This post follows an antibody against the glutaredoxin family protein from Chloroflexota bacterium.

Target sequence: MSMKEVKIYSTPYCPWCKKTKKLLEDNGITYQDFDVAADRTAREEMISKAGQMAVPVIEIDGDFAIGYDEGWLTQKRGL

Starting antibody, heavy chain then light chain, each numbered straight along its own sequence: VH: QVQLVQSGAEVKKPGASVKVSCKASGYTFTKYPTSWVRQAPGQGLEWMGVIIPGDDPYYAQKLQGRVTMTTDTSTSTAYMELRSLRSDDTAVYYCARDRFYILDVWGQGTTVTVSS VL: DIQMTQSPSSLSASVGDRVTITCRASEDISGMLSWYQQKPGKAPKLLIYAASKLHTGVPSRFSGSGSGTDFTLTISSLQPEDFATYYCQQSLSEFTFGQGTKLEIK

A model of the two together, with the target as the first chain:
């Protein structure tokens, strides 16, 4: 299993972001959390990389998921 | 066809409660949050909160614990209950499918009238 | 809260006119803005998301532009069915809507 960086672009007002973080934490997966409501640089990075203006955006190994996708997250981590 | 069908109009007295239902069809209900939005007569739109089926809702701060949002996944139905009704709660109440934080499909609306 | 201010609050126009409605956010929301159309007695209908992307089934005479704090909705050639109230909505934080712009037949 690659231990490559997991990035989450989120806001504090986002129930799907909370659910995504809990899934990762329950599986022992470390991630960087970028608050796009407070951090304009992170917001522009999210938009530039994923082409989406909605949270959560999850990046693993250069691949992106928009929104909560338990199946994609599980498959991407090799579970 | 994606569709949200809401329960019928309600007339209530101040202090009562109202519970509005919103039945979804044409999509996988558990994949999308449902938002609730209300509109007082002659006024704009006010977002009330959002619920992900099977999870805890997030309520707009201004409703001060007067609102409860729930789902029944076996019937693909979302519910919104507003308690301790006041005359300024008179409004049309909408449910809407929340797709990536945009409200792309709306119910027909439920008129709630609060009068003494 | 992020406050959304629309201009004008109402306007009158004729079929065939080009119409522009503006929306200003109280803080930078990048392009996290949607436009809705609402006809009397009906639910709102999504027109534009991500500031400029046309929702499926919406006529191409509708377009959106802007980023940051200043946004516009343009109807290039007004049709009879376009007389309605238009709302902008930000999605960066707790959703807030503009107060609406009522478009009436002249």
């Amino acid at each position: 299993m690659s231990m490559k960086e997991v990035k989450i672009y989120s806001t504090p007002y986002c129930p799907w972001c909370k659910k995504t973080k809990k899934l990762l934490e329950d599986n022992g997966i470390t991630y960087q959390d970028f608050d796009v409501a407070a951090d304009r640089t992170a917001r522009e990075e999210m938009i530039s990389k994923a082409g989406q203006m909605a949270v959560p955006v999850i990046e693993i190994d250069g691949d992106f998921a928009i929104g909560y996708d338990e199946g994609w997250l599980t498959q991407k981590r090799g579970l | 066809q994606v569709q949200l069908v809401q329960s019928g109009a309600e007339v209530k007295k101040p202090g009562a409660s109202v519970k509005v239902s919103c039945k979804a069809s044409g999509y996988t209900f558990t994949k999308y949050p449902t938002s609730w939005v209300r509109q007082a007569p002659g006024q704009g739109l006010e977002w009330m909160g959002v619920i992900i089926p099977g999870d805890d809702p997030y309520y707009a701060q201004k409703l001060q614990g007067r609102v409860t949002m729930t789902t029944d996944t076996s019937t693909s139905t979302a519910y919104m209950e507003l308690r301790s009704l006041r005359s300024d709660d008179t409004a049309v109440y909408y449910c809407a499918r929340d797709r990536f934080y945009i409200l792309d499909v709306w119910g027909q609306g439920t008129t709630v009238t609060v009068s003494s | 809260d992020i406050q959304m201010t629309q201009s004008p609050s109402s306007l009158s126009a004729s079929v065939g006119d080009r119409v522009t409605i503006t929306c200003r956010a109280s803080e930078d929301i990048s392009g996290m803005l949607s436009w809705y159309q609402q006809k009397p007695g009906k639910a709102p209908k999504l027109l534009i998301y991500a500031a400029s992307k046309l929702h499926t089934g919406v006529p191409s005479r509708f377009s959106g532009s802007g980023s940051g704090t200043d946004f516009t909705l343009t109807i290039s050639s007004l049709q009879p069915e376009d007389f309605a109230t238009y709302y902008c909505q930000q999605s960066l934080s707790e959703f807030t809507f503009g107060q609406g712009t009522k478009l009436e037949i002249k």

The structures and every effect on binding reported here come from computation, not from an experiment.

Take P57E, a replacement in CDR-H2 of the heavy chain, with the starting antibody as the reference. Does binding to the target drop? No, it is predicted to climb. P57 has no lasting contact with the target, whereas E57 forms a hydrogen bond from its backbone to the target's K18. Heavy D55 gives up its salt bridge with the target's K19 along the way. Charge may help here, since an acidic side chain suits a patch holding two lysines. E57 is carried into the reference.

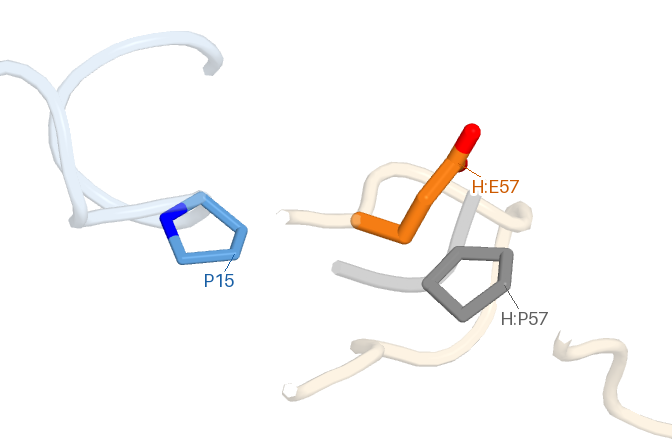
The heavy-chain replacement P57E, with the old side chain in gray, the new one in orange and the target's P15 in blue. These views use one predicted model apiece and draw its polar contacts as dashes; only those that persist from model to model count as bonds in the text.

Next come four replacements at once: Y32R/D56S/Y58T on the heavy chain (CDR-H1, then CDR-H2 twice) and L92I in light CDR-L3. Better, worse or a tie? Worse, by prediction. Heavy R32 grazes the target's W16 just as Y32 did, and light I92 still sits against A37 and R43. Heavy T58 keeps Y13 and gains a hydrogen bond to K18, but loses P12. Heavy S56 touches only P15, lightly, where D56 also brushed K19. Elsewhere, D55 regains its salt bridge with K19 while E57 loses its backbone bond to K18. These mixed changes don't single out a culprit, and the reference stays as it was.

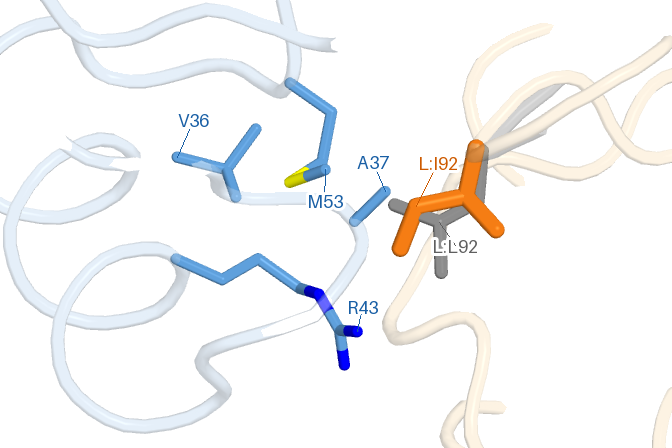
The light-chain replacement L92I, with the target's V36, A37, R43 and M53.

If we swap I29E into light CDR-L1, does the binder hold onto the target any differently? Yes, it is predicted to lose hold badly. I29 only brushes the target's R43, and with E29 the model no longer settles on a trustworthy arrangement of the two proteins. A negative charge beside an arginine sounds attractive, so the contacts alone don't account for the size of this loss. I29 stays.

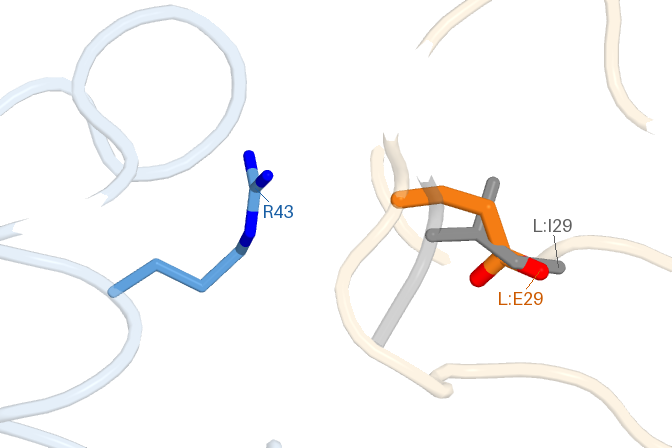
The light-chain replacement I29E, with the target's R43.

Would a candidate with D56Y/Y58S in heavy CDR-H2, Y101T in heavy CDR-H3 and G31S in light CDR-L1 bind less well than the reference? No, about as well, the prediction says. Heavy Y56 spreads over P15, K18, K19 and K22, where D56 had only light contact with P15 and K19. Heavy S58 leaves P12 but stays on Y13, adding hydrogen bonds to K18 and to the backbone of Y13. Against that, T101 loses everything Y101 had: contact with C14, A54 and V55, and a hydrogen bond to the backbone of V55. Light S31 grazes M53 as G31 did. The gains and losses may roughly cancel, and none of the four is kept.

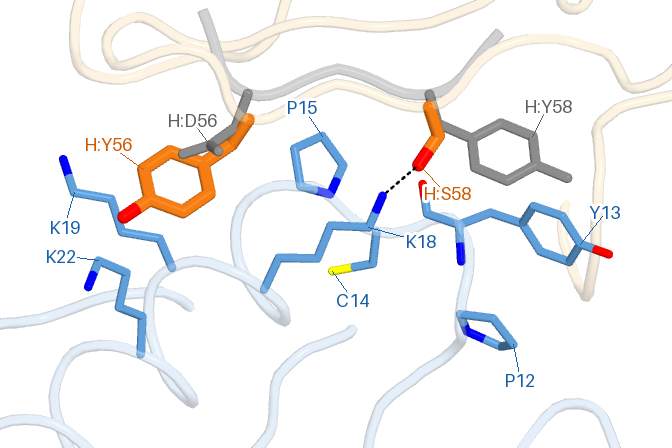
The heavy-chain replacements D56Y and Y58S, with the target's P12, Y13, C14, P15, K18, K19 and K22.

Now E57G, alone, in heavy CDR-H2: does binding to the target drop? Yes, it is predicted to drop. G57 has no lasting contact, so the backbone hydrogen bond to K18 goes. Heavy D55 recovers its salt bridge with K19, and heavy Y58 trades P12 for P15, yet the total still falls short. Glycine has no side chain to offer the lysines a charge, which may be part of the cost. The reference keeps E57.

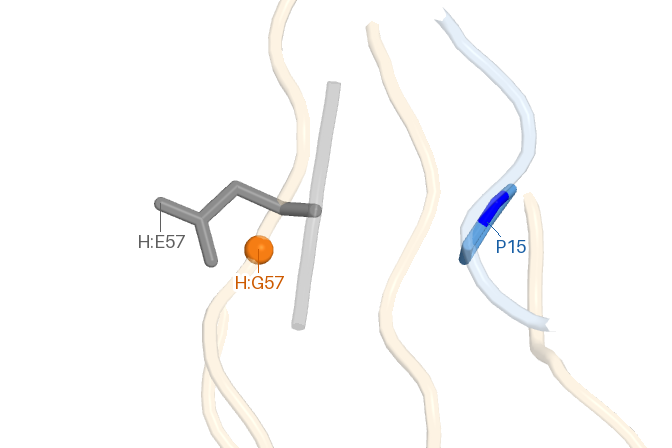
The heavy-chain replacement E57G, with the target's P15.

How does E94Y, a single replacement in light CDR-L3, rate: better, worse or a tie? Much worse, as predicted. Y94 rests against the target's Y13, just as E94 does, so the direct contact survives. The changes lie across the interface: heavy E57 loses its bond to K18, Y58 loses P12 and Y101 loses A54, while D56 gains a salt bridge with K18 and F100 reaches W16. The larger tyrosine may push the antibody into a different seat, though that is only an inference. E94 remains.

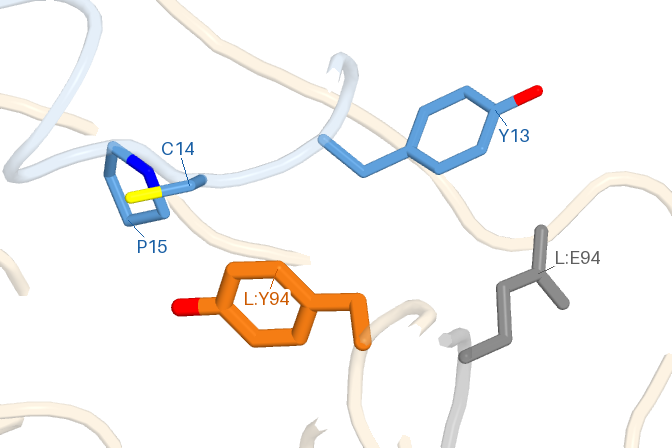
The light-chain replacement E94Y, with the target's Y13, C14 and P15.

Suppose we swap in I52Y/P53R in heavy CDR-H2 together with D28Y/S30Q in light CDR-L1. Does the binder hold on any differently? Yes, it is predicted to lose much of its hold, and the model cannot place the complex with confidence. In the reference, heavy I52 lies against P15 and W16, and P53 grazes K19. Light D28 forms salt bridges with R40 and R43 plus a backbone hydrogen bond to R43, and S30 also bonds to R43. Replacing D28 removes a negative charge that faces two arginines, a likely contributor, but the four changes can't be separated. All are dropped.

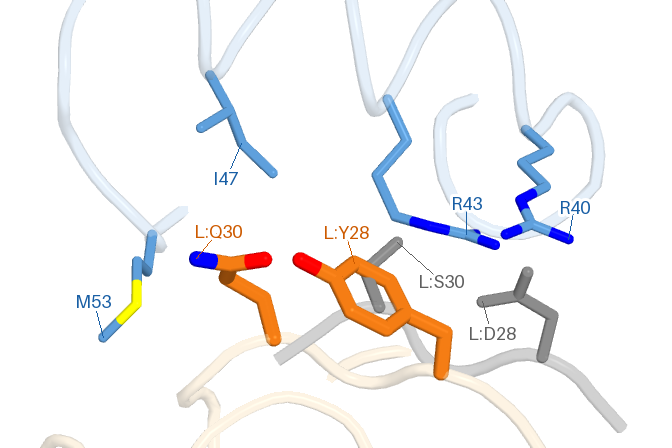
The light-chain replacements D28Y and S30Q, with the target's R40, R43, I47 and M53.

Would M32R, a lone replacement in light CDR-L1, bind the target less well than the reference? Yes, far less well, according to the prediction. M32 sits against the target's M53, one greasy side chain on another. With R32 there is no reliable arrangement left to read contacts from. Putting a positive charge where a nonpolar side chain met a methionine probably explains the loss. M32 stays.

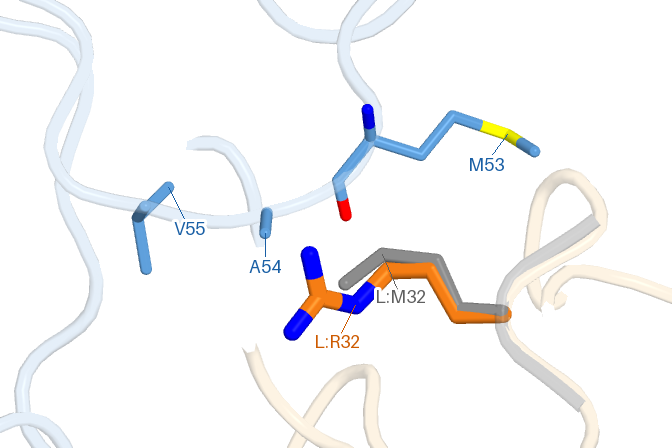
The light-chain replacement M32R, laid onto the earlier design's pose, with the target's M53, A54 and V55.

L92F is another single replacement, this time in light CDR-L3. Does binding to the target drop? Yes, steeply, by prediction. L92 nestles against the target's A37 and R43, while the F92 candidate yields no dependable model of the complex. Phenylalanine is just as greasy as leucine but bulkier, so size is the likelier problem. The reference holds on to L92.

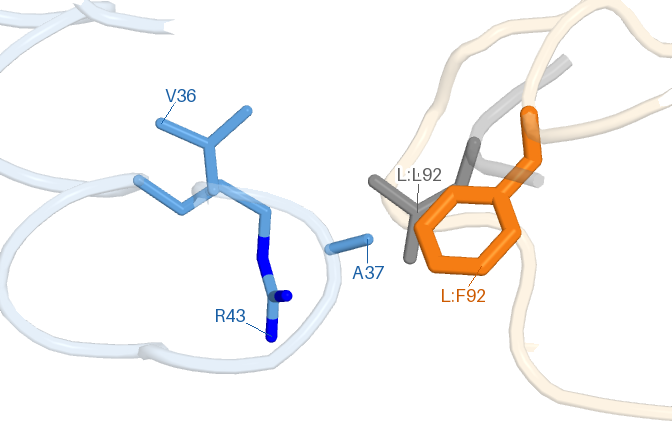
The light-chain replacement L92F, with the target's V36, A37 and R43.

Here the heavy chain takes Y58W in CDR-H2 and F100D in CDR-H3, and the light chain takes M32I in CDR-L1 and E94V in CDR-L3. Better, worse or a tie? A tie, as far as the prediction can tell. All four keep their partners: W58 on P12 and Y13, D100 on A54, I32 on M53, V94 on Y13. Around them, heavy Y101 swaps its hydrogen bond from the backbone of V55 to that of Y13 and leaves A54, light S93 gains a bond to Y13, and light D28 loses its salt bridge with R43. Isoleucine, unlike arginine, keeps position 32 nonpolar, which may be why it is tolerated. The reference doesn't change.

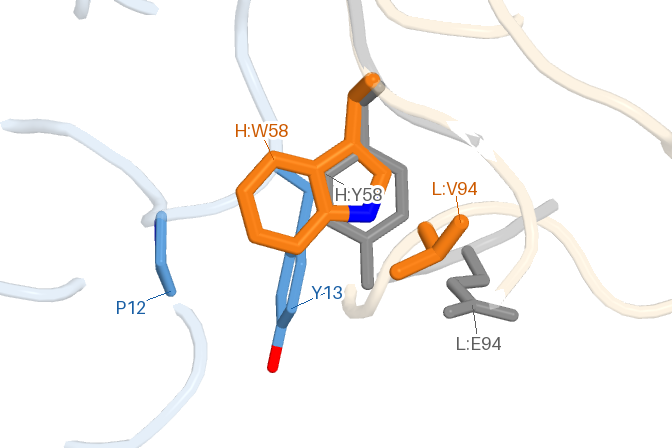
The heavy-chain replacement Y58W and the light-chain replacement E94V, with the target's P12 and Y13.

If we swap in P33N in heavy CDR-H1 with I29V/S30G in light CDR-L1 and L92S in light CDR-L3, does the binder hold on any differently? Yes, its predicted hold is far weaker, with no trustworthy pose. The reference has heavy P33 against W16, light I29 brushing R43, light S30 hydrogen-bonded to R43, and light L92 on A37 and R43. Serine at 92 is smaller and more polar than leucine, a plausible part of the damage, but the blame is shared among four. None is adopted.

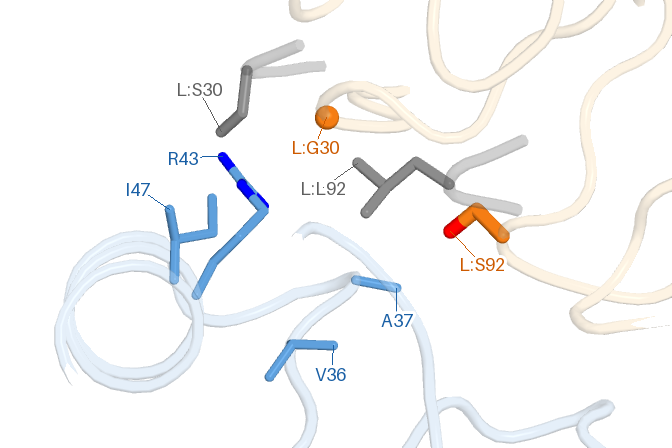
The light-chain replacements L92S and S30G, with the target's V36, A37, R43 and I47.

Would a candidate carrying T30Y/K31Q in heavy CDR-H1, Y58V in heavy CDR-H2 and L92W in light CDR-L3 bind less well than the reference? Yes, much less well, it is predicted. The model again finds no arrangement worth trusting. T30 and K31 only graze W16, while Y58 sits on P12 and Y13 and L92 on A37 and R43. Tryptophan is far larger than leucine, so crowding at 92 is a reasonable suspicion, not a proven cause. The reference goes on unaltered.

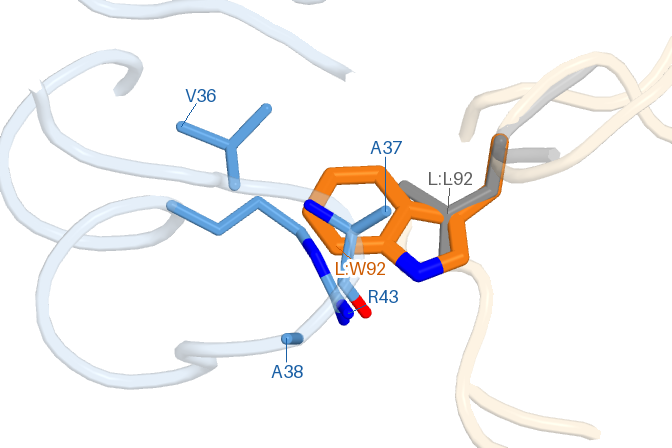
The light-chain replacement L92W, laid onto the earlier design's pose, with the target's V36, A37, A38 and R43.

Consider P33A in heavy CDR-H1, Y58H in CDR-H2, Y101F in CDR-H3, and S93T in light CDR-L3. Does binding to the target drop? No, it is predicted to improve. Oddly, the listed contacts thin out. A33 merely grazes W16, where P33 sat firmly; H58 keeps Y13 but not P12; F101 keeps A54 and V55 but loses C14 and the hydrogen bond to the backbone of V55. Light T93 stays on Y13. The contacts don't explain the gain, and no single replacement can claim it. All four enter the reference.

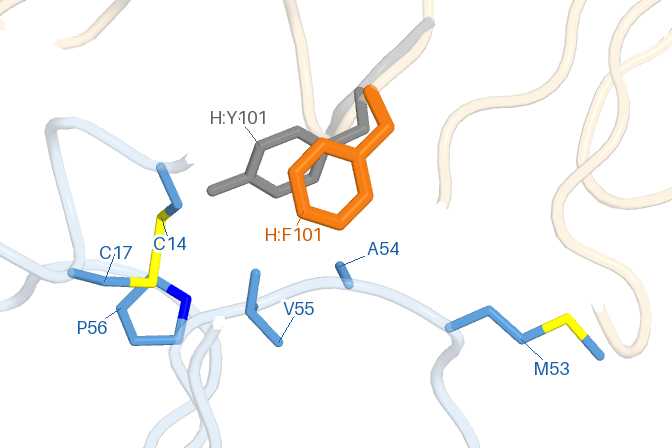
The heavy-chain replacement Y101F, with the target's C14, C17, M53, A54, V55 and P56.

From that new reference, try A33F/E57Y/F100L on the heavy chain (CDR-H1, H2 and H3) with S30G in light CDR-L1. Better, worse or a tie? Far worse, in the prediction, and without a confident model of the complex. What was in place was A33 lightly touching W16, E57 with its backbone bond to K18, F100 against A54 and I66, and light S30 hydrogen-bonded to R43 and E44. Glycine cannot supply the side-chain hydroxyl of serine, which may contribute, but the set doesn't isolate it. All four are set aside.

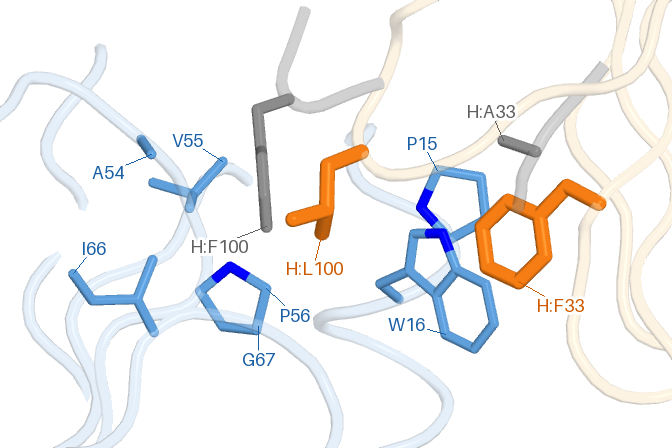
The heavy-chain replacements A33F and F100L, with the target's P15, W16, A54, V55, P56, I66 and G67.

If we swap in Y32F in CDR-H1, D56V in CDR-H2 and F100Y/F101L in CDR-H3, all on the heavy chain, does the binder hold on any differently? Yes, it is predicted to hold on better. Y100 moves from A54 and I66 to W16, P56 and G67, and its side chain hydrogen-bonds to the backbone of Y68. V56 covers K18 as well as P15. L101 keeps V55 but gives up A54, and F32 grazes W16 as Y32 did. Tyrosine's ring and polar hydroxyl suit this mixed surface, a likely but unisolated source of the gain. The reference takes on all four.

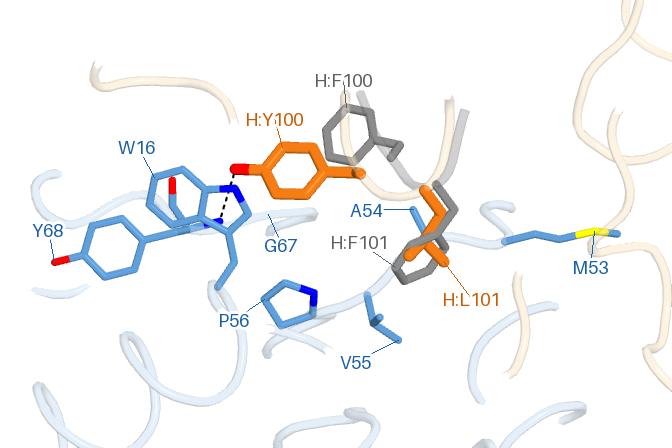
The heavy-chain replacements F100Y and F101L, with the target's W16, M53, A54, V55, P56, G67 and Y68.

Would I52V in heavy CDR-H2, Y100Q in heavy CDR-H3, G31D in light CDR-L1 and L92N in light CDR-L3 together bind less well than the reference? Yes, far less well, by prediction. Q100 touches only A54, so W16, P56, G67 and the bond to the backbone of Y68 are lost. V52 keeps P15 and W16 but not K19, and D31 still just grazes M53. N92 leaves R43, though it stays on A37 and adds hydrogen bonds to Y13 and to the backbone of A37. Heavy P53 and H58 gain contacts, while light D28 loses some of its grip on R40 and R43. Losing the aromatic ring at 100 may matter most, but the set can't prove it. The reference stands.

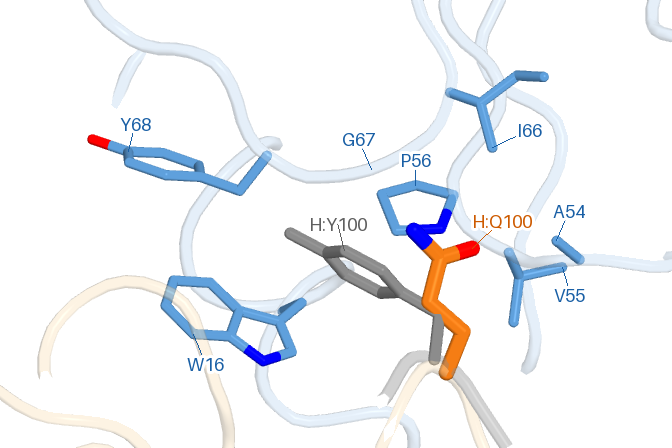
The heavy-chain replacement Y100Q, with the target's W16, A54, V55, P56, I66, G67 and Y68.

That reference is the overall best, predicted to bind far better than the starting antibody. It carries Y32F/P33A/D56V/P57E/Y58H/F100Y/Y101L on the heavy chain and S93T on the light: VH: QVQLVQSGAEVKKPGASVKVSCKASGYTFTKFATSWVRQAPGQGLEWMGVIIPGDVEHYAQKLQGRVTMTTDTSTSTAYMELRSLRSDDTAVYYCARDRYLILDVWGQGTTVTVSS VL: DIQMTQSPSSLSASVGDRVTITCRASEDISGMLSWYQQKPGKAPKLLIYAASKLHTGVPSRFSGSGSGTDFTLTISSLQPEDFATYYCQQSLTEFTFGQGTKLEIK

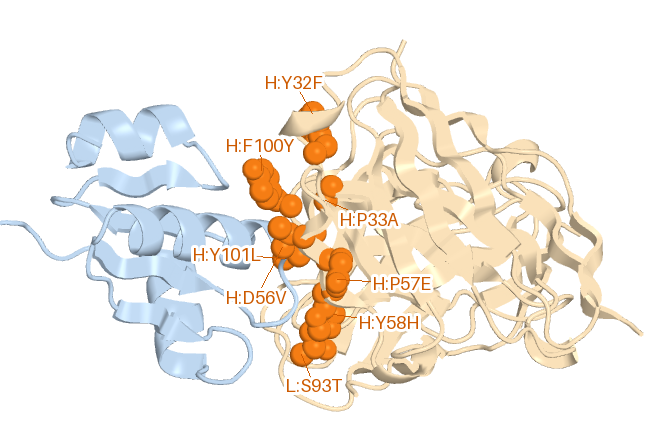
The whole final complex, with the target in pale blue, the antibody in pale orange and the side chains that differ from the start as orange spheres.

What does this target want from a binder? On the light chain, the predictions favor a medium-sized greasy residue at 92, against A37 and R43: phenylalanine alone is costly, and every other replacement there sits in a losing set. Position 32 wants a nonpolar side chain facing M53, not a charge. I29 is best left alone, E94 should not become tyrosine, and D28 and S30 are worth keeping for R40, R43 and E44, though they were only changed in groups.

On the heavy chain, E57 is the clearest gain, beating both proline and glycine near K18. I52 against P15 and W16 looks worth keeping, on grouped evidence. Y100 is the favored choice beside W16, P56 and G67, with less certainty, since aspartate in place of the earlier phenylalanine came out even within a set. Positions 56, 58 and 101 accept several side chains, so they offer room to explore. Above all, avoid bulk at light 92 and charge at light 29 or 32.